The target is a bacterial protein annotated as containing the C-terminal domain of GspG, a type II secretion system protein. The site spans a loop from Leu60 to Ser63, the helical Leu64, a strand from Tyr78 to Glu81, and the loop residues Lys88, His89, Pro91 and Ser92.

Target sequence: MKKFIIIFLIVLSFVSCSRKTKETYTKTVPNLPKKAKVLSDLVKLRTSLNSYKIQHNDSLPSSLSDFKLELYYKTDEYFVENGTVKSKHFPSL

Starting nanobody: QVQLVESGGGLVQAGGSLRLSCAASGFTGILDWMRWYRQAPGKEREWVAAIRRRDGDAYYADSVKGRFTISRDNAKNTVYLQMNSLKPEDTAVYYCNVIIRPPGRLDVVYWGQGTQVTVSA

Backbone model:
């Protein structure tokens, strides 16, 4: 009984540690500067917007969230201006 | 109709300070972001700073970091730009800009008329 309890606690700690290690490793992979994360999102959004415009006679979507993209920031951080996607945080990009 | 009223521009010596204000009114929907841009003679308009109204999260162009501070007063729908350690290179017309989110529609951008800032050597 003591041996099984010890093994069970070690396994739980190891699983918890492994989960924290994976989550920590993911979070400790060099965190991109905010500007670089925004630029990555803009590339995805601009590509999707351009495809949408080609398919829809240059019309714009009702929302950027319709693209269902995996972004660093939520789509409400971005907007459409002059037929392209701009960042509210970094409009120069 | 949406109105943006800018003030606080003027002439100042290098090393001096100015505070710009811009009050937004007459909009429908959510006032989401308030921003400052500038345009120097013979140059393209460039972004200077931005602030999210909801939480006051603020962002700056590299050329003004540490010298300029953007802030807002939510009760007045007003954005401010505190400009310190001014340089002749900061001479420009400064434009206020807002992003409004109408219900169920894409965001809309409104521009102010601009206020002149002149920094003498």
């Amino acid at each position: 009984m003591k041996k099984f309890i010890i093994i069970f606690l070690i396994v739980l700690s190891f699983v918890s540690c492994s989960r924290k290690t994976k989550e920590t490793y993911t979070k400790t992979v060099p965190n991109l500067p905010k500007k670089a994360k925004v630029l990555s999102d803009l590339v995805k959004l601009r590509t999707s917007l351009n495809s949408y415009k080609i398919q829809h006679n240059d019309s714009l979507p009702s929302s950027l969230s319709d693209f269902k993209l995996e972004l660093y920031y939520k789509t409400d951080e971005y907007f459409v201006e002059n037929g392209t996607v701009k960042s509210k945080h970094f409009p120069s990009l | 109709q949406v109105q943006l009223v800018e003030s606080g521009g003027g002439l100042v010596q290098a090393g001096g300070s100015l505070r710009l204000s811009c009050a937004a009114s007459g909009f429908t929907g959510i006032l989401d972001w308030m921003r400052w841009y500038r345009q120097a003679p013979g140059k393209e308009r460039e972004w200077v700073a931005a602030i999210r109204r909801r939480d006051g999260d603020a962002y700056y162009a590299d050329s003004v970091k540490g010298r300029f501070t953007i802030s807002r007063d939510n009760a007045k729908n007003t954005v401010y730009l505190q400009m310190n350690s001014l340089k002749p290179e900061d001479t420009a017309v400064y434009y206020c800009n807002v992003i409004i989110r109408p219900p169920g529609r894409l965001d809309v951008v409104y521009w102010g008329q601009g206020t002149q800032v002149t920094v003498s050597a």

Numbering runs sequentially along each chain, without an antibody scheme. All structures and outcomes here are computed, and none has been checked by experiment. Each step mutates the best binder so far, called the reference.

## Step 1: Position 102

Pro102His changes the binder's CDR3. The starting design has no reliable placement on the target, so the proline has no contacts to name. In what direction, if any, does this move predicted binding?

Sharply upward, and His102 enters the reference. The histidine makes no lasting contact with the target, so perhaps removing proline's backbone restriction lets the loop take a more suitable shape.

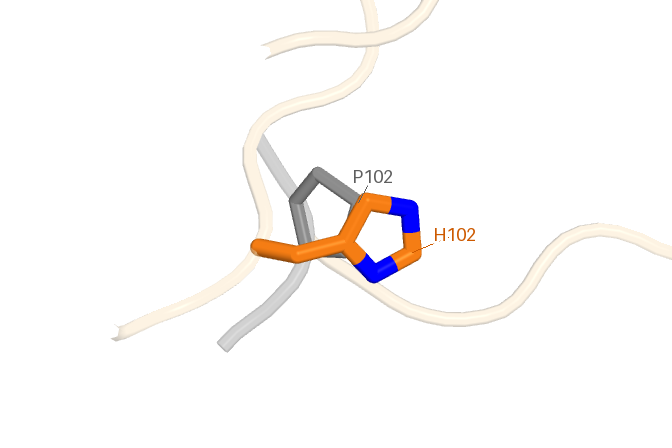
Pro102His, with no target residue near enough to draw; in the close-ups, old side chains are gray, new ones orange and target residues blue. Here and below, any dashes link polar atoms that lie close in one sampled model; the discussion ignores those that don't recur across predictions.

## Step 2: Positions 34 and 105

Met34 in CDR1 has no regular contact with the target, and Arg105 in CDR3 grazes its Ser62. Does Met34Ile + Arg105Ser weaken predicted binding?

No, it is about the same, and the reference stands. Ile34 stays off the target, while Ser105 brushes Ser62 and Ser63. Neither original side chain seems essential.

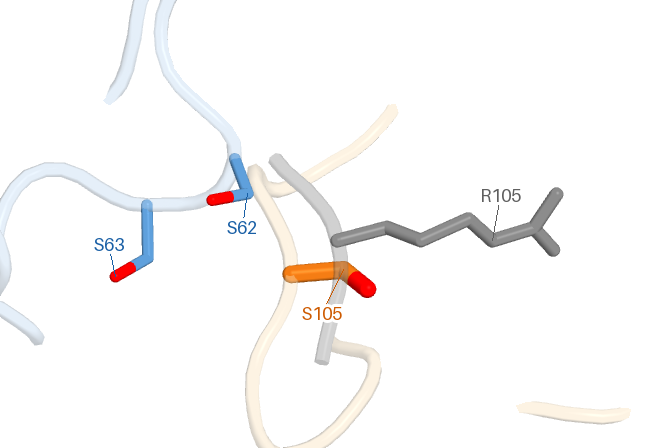
Arg105Ser beside the target's Ser62 and Ser63.

## Step 3: Positions 53 and 101

Arg53 in CDR2 makes no lasting contact, while Arg101 in CDR3 lies near the target's Lys88, another positive charge. Does Arg53Val + Arg101Lys loosen the predicted hold?

No, the hold becomes firmer, and both mutations are kept. Val53 stays clear of the target, and Lys101 lightly touches its Asp76 and Lys88. Lysine is still positive but may sit where it meets less repulsion. Neither mutation can be credited separately.

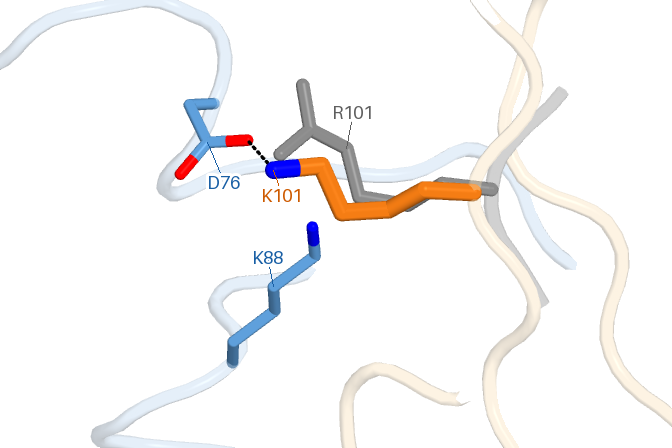
Arg101Lys with the target's Asp76 and Lys88.

## Step 4: Position 107

Asp107 in CDR3 rests against the target's Phe79 and forms a salt bridge with its Lys88. After Asp107Glu, is the binder predicted to be worse than the reference?

Yes, far worse, with no dependable placement, so aspartate stays. Glutamate keeps the charge but is one carbon longer, which suggests that the exact reach of the acid matters.

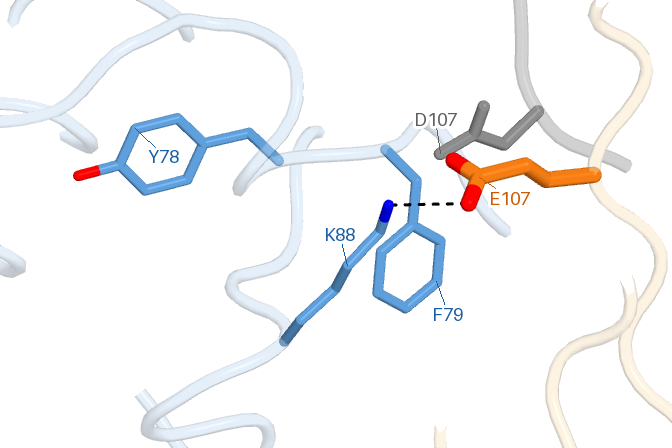
Asp107Glu with the target's Tyr78, Phe79 and Lys88.

## Step 5: Positions 52 and 106

Arg52 in CDR2 hydrogen-bonds to the target's His89. Leu106 in CDR3 nestles against the target's Leu60, Ser62, Ser63 and Val80, with a backbone-to-backbone hydrogen bond to Ser62. Which way, if any, does Arg52Tyr + Leu106Ser move predicted binding?

Steeply downward, and the pair is dropped. The binder's position becomes uncertain. A small, polar serine probably cannot replace leucine's hydrophobic packing, though Tyr52 may share the blame.

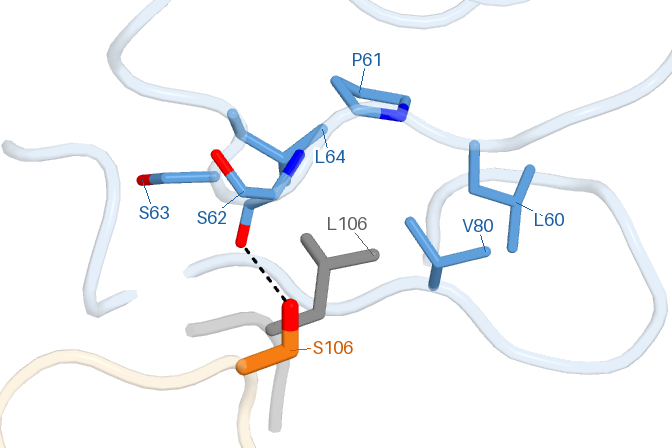
Leu106Ser with the target's Leu60 to Leu64 and Val80.

## Step 6: Positions 106 and 107

Leu106Trp + Asp107Ser replaces both the leucine beside the target's Leu60 and Val80 and the aspartate paired with its Lys88. Is a weaker binder expected?

Yes, much weaker, and the reference stands. No trustworthy arrangement emerges. Tryptophan may be too bulky and serine cannot form a salt bridge, so either could be responsible.

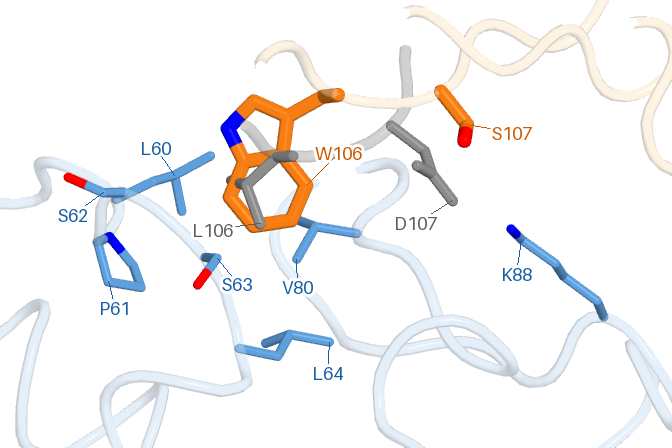
Leu106Trp + Asp107Ser with the target's Leu60 to Leu64, Val80 and Lys88.

## Step 7: Position 108

Val108 in CDR3 has no persistent contact with the target. Does Val108Thr reduce the predicted hold?

No, the hold is essentially unaffected, and valine stays. Threonine has a similar shape and likewise stays off the target, so its hydroxyl apparently changes little.

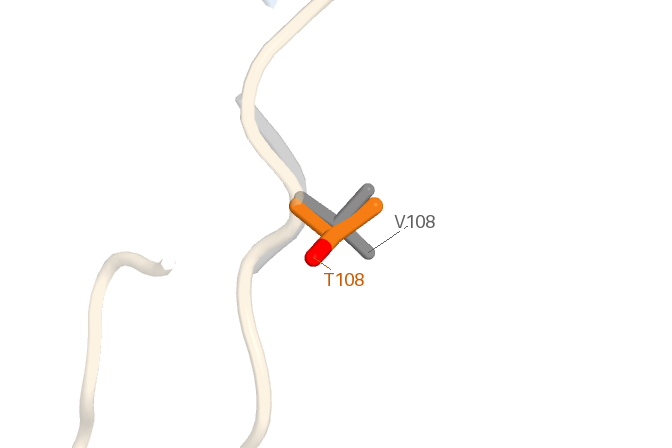
Val108Thr, with no target residue close enough to show.

## Step 8: Positions 59 and 108

Tyr59 in CDR2 lies against the target's His89, while Val108 remains out of contact. Is the binder predicted to be worse after Tyr59Leu + Val108Glu?

No, it is better, and both mutations join the reference. Leu59 still leans on His89, and Glu108 finds no steady partner. The binder's Asp57 now hydrogen-bonds to His89, while its Arg52 stops doing so. That rearrangement may help, as might the added negative charge near a lysine-rich target, but the two mutations' effects cannot be separated.

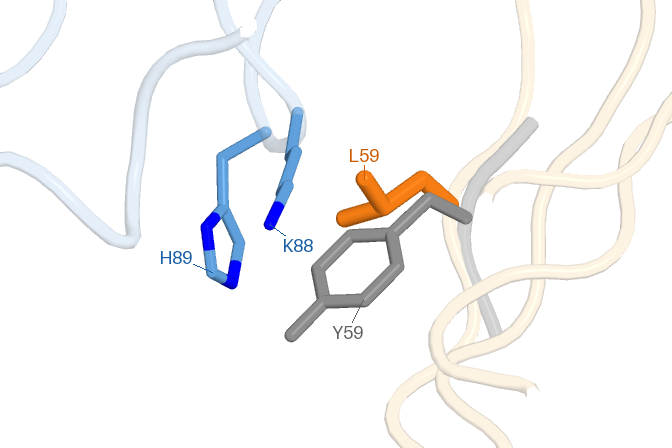
Tyr59Leu with the target's Lys88 and His89.

## Step 9: Position 33

Trp33 in CDR1 presses against the target's Lys88 and His89. In what direction, if any, does Trp33His shift predicted binding?

Far downward, so tryptophan stays. His33 touches the same residues, but its smaller, more polar ring probably covers them less well. Elsewhere, the binder's Arg35 settles against the target's Phe79, and its Val109 loses contact with Glu81.

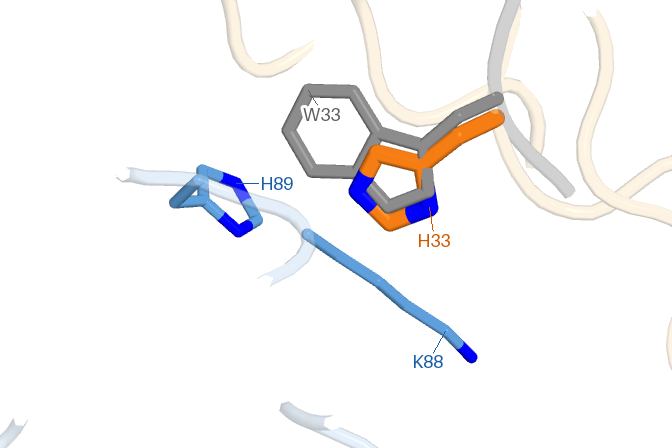
Trp33His with the target's Lys88 and His89.

## Step 10: Positions 106 and 107

In the reference, Leu106 now touches the target's Leu64 as well as its earlier partners, and Asp107 still meets Phe79 and Lys88. Does Leu106Asn + Asp107Lys weaken predicted binding?

Yes, greatly, and both are discarded. The binder has no well-defined placement. Likely causes are a polar amide among hydrophobic neighbors and a positive charge facing Lys88.

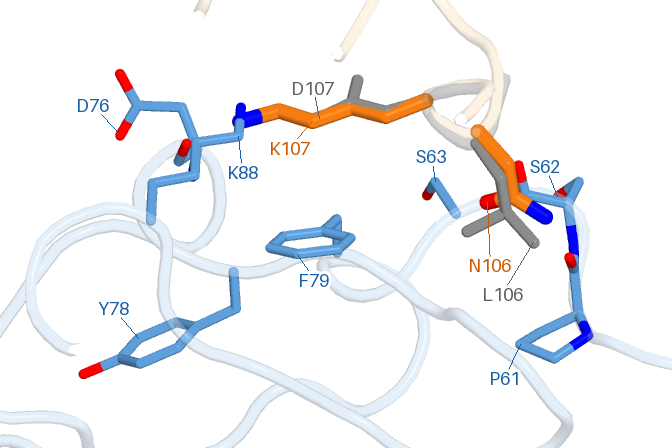
Leu106Asn + Asp107Lys laid onto the earlier design's pose, with target residues including Ser62, Ser63, Phe79 and Lys88.

## Step 11: Positions 52 and 106

Arg52 now only skims the target's His89, while Leu106 sits among its Leu60, Ser62, Ser63, Leu64 and Val80. Does Arg52Thr + Leu106Val loosen the modelled hold?

Yes, considerably, and the reference stands. Val106 keeps the backbone bond to Ser62 and touches Ser63, but no longer reaches Leu60, Leu64 or Val80. Thr52 has no steady contact, and the binder's Asp57 loses its bond to His89. Valine looks too short, although the losses at His89 may also count.

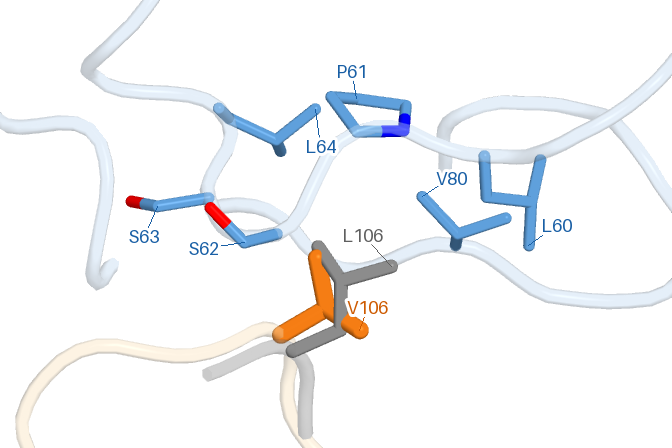
Leu106Val with the target's Leu60 to Leu64 and Val80.

## Step 12: Position 106

Leu106Arg alone changes the residue lodged against the target's Leu60, Leu64 and Val80. Is the result predicted to bind worse than the reference?

Yes, far worse, with no reliable docking, so leucine stays. This time the loss belongs to position 106 alone. A long, charged side chain presumably fits poorly in this hydrophobic pocket.

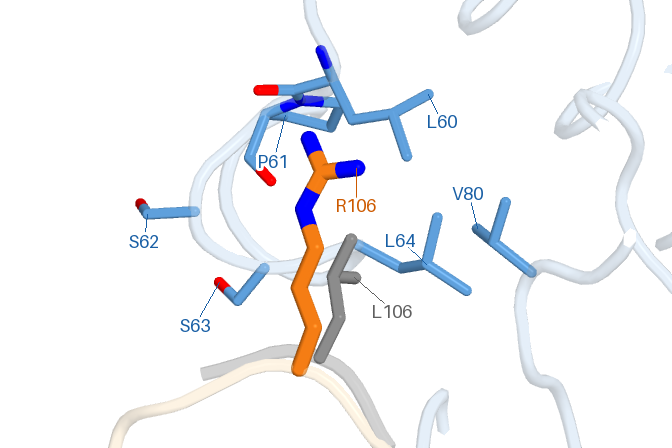
Leu106Arg laid onto the earlier design's pose, with the target's Leu60 to Leu64 and Val80.

## Step 13: Positions 104 and 107

Gly104 in CDR3 grazes the target's Ser62, and Asp107 contacts its Phe79 and Lys88. Where does Gly104Ile + Asp107Glu take predicted binding?

A long way down, and neither is kept. The binder's placement becomes uncertain. Asp107Glu did the same by itself earlier, so this says little about isoleucine.

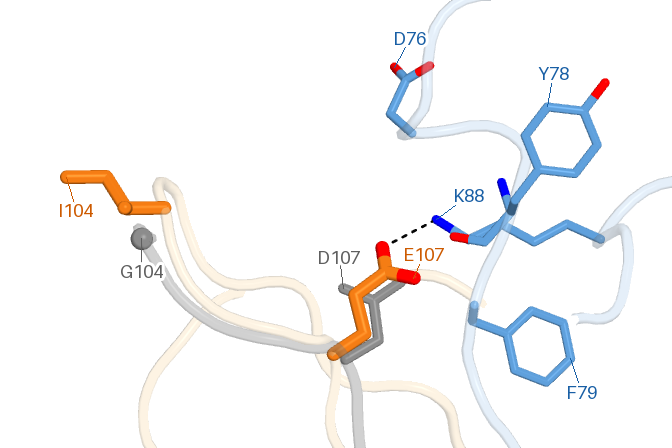
Gly104Ile + Asp107Glu with the target's Asp76, Tyr78, Phe79 and Lys88.

## Step 14: Positions 105 and 106

Arg105 brushes the target's Ser62, and Leu106 occupies the pocket beside it. Does Arg105Asn + Leu106Tyr make a weaker predicted binder?

Yes, much weaker, with no settled position, and the reference stands. Since position 105 accepted serine earlier, the bulky tyrosine is the likelier cause.

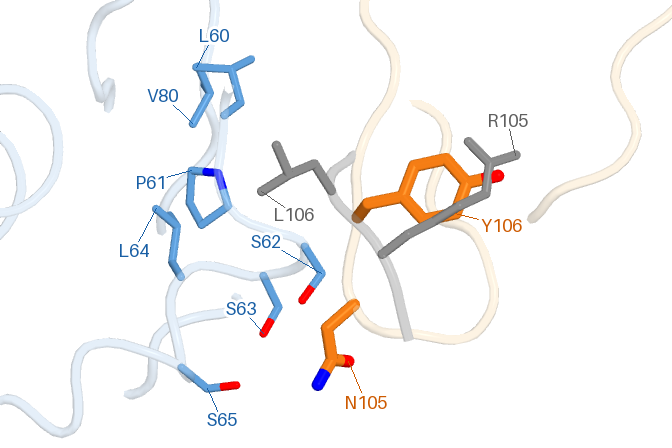
Arg105Asn + Leu106Tyr laid onto the earlier design's pose, with the target's Leu60 to Ser65 and Val80.

## Step 15: Position 35

Arg35, at the end of CDR1, makes only glancing contact with the target's Phe79, Glu81 and Pro91. Does Arg35Tyr reduce the predicted hold?

No, the hold tightens, and Tyr35 enters the reference. It hydrogen-bonds to the backbone of the target's Lys88 and lies against Lys88 and Pro91. A flat ring tipped with a hydroxyl seems to suit this loop better than a flexible positive side chain, even though the binder's Asp107 stops packing against Phe79.

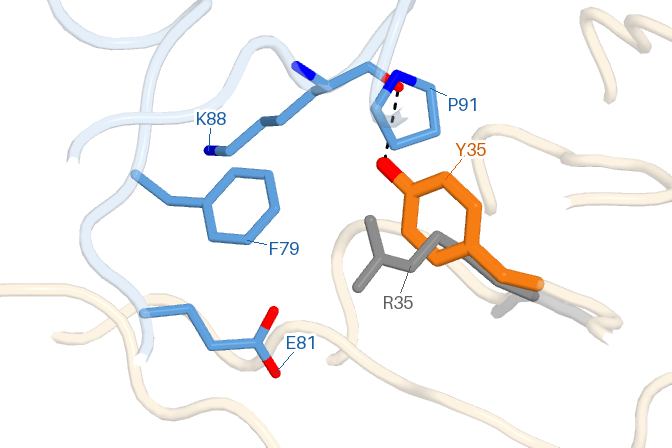
Arg35Tyr with the target's Phe79, Glu81, Lys88 and Pro91.

## Step 16: Position 104

Gly104 has only slight contact with the target's Ser62. After Gly104Met, is the binder predicted to be worse?

Yes, far worse, so glycine stays. Met104 also just brushes Ser62, and the binder's Asp32 gains packing against the target's Lys88. These contacts do not explain the loss. Perhaps the loop needs glycine's backbone freedom.

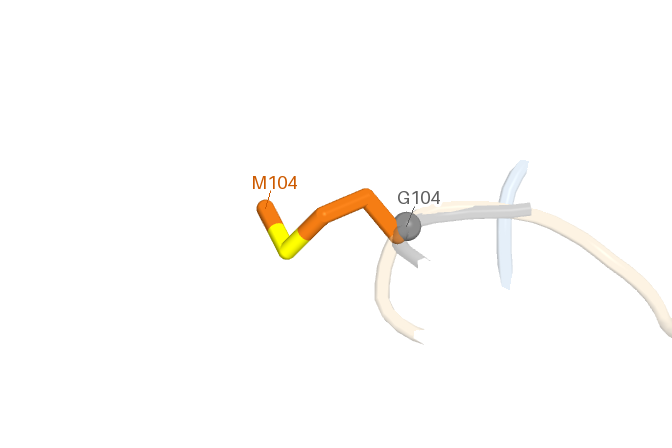
Gly104Met, with no target residue near enough to draw.

## What the target wants

The best design comes from step 15 and carries Arg35Tyr + Arg53Val + Tyr59Leu + Arg101Lys + Pro102His + Val108Glu. Its interface is confidently modelled, and its predicted binding is far better than the start's.

Final nanobody: QVQLVESGGGLVQAGGSLRLSCAASGFTGILDWMYWYRQAPGKEREWVAAIRVRDGDALYADSVKGRFTISRDNAKNTVYLQMNSLKPEDTAVYYCNVIIKHPGRLDEVYWGQGTQVTVSA

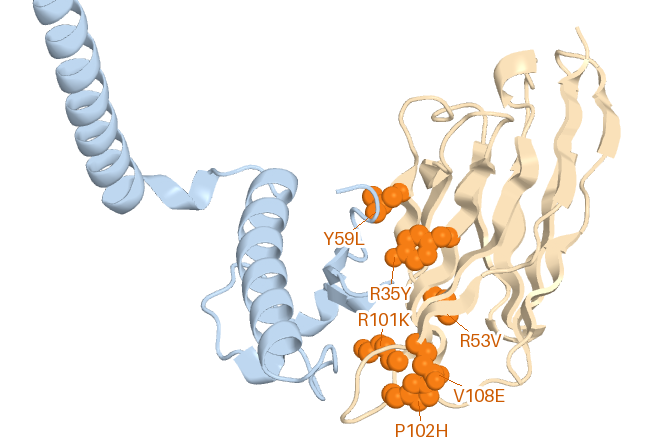
The whole final complex, with the target pale blue, the binder pale orange and the side chains that differ from the start as orange spheres.

The predictions favor a binder that surrounds the target's Lys88 and His89. The binder's Asp32 and Asp107 form salt bridges with Lys88, Trp33 covers both residues, Tyr35 bonds to the Lys88 backbone, and Leu59 rests on His89. At position 106 they favor leucine, which packs against the target's Leu60 and Val80 and makes a backbone bond to Ser62.

Other contacts, not tested by mutation, complete the interface. The binder's Ile99 and Val109 lie against the target's Phe79, while framework residues Trp47 and Trp111 respectively pack against Pro91 and hydrogen-bond to Glu81.

The predictions argue against lengthening or neutralizing Asp107, shrinking Trp33, enlarging Gly104 or keeping proline at 102. Every variant replacing Leu106 fares far worse, though only arginine is tried alone. Binder positions 34, 105 and 108 appear more forgiving.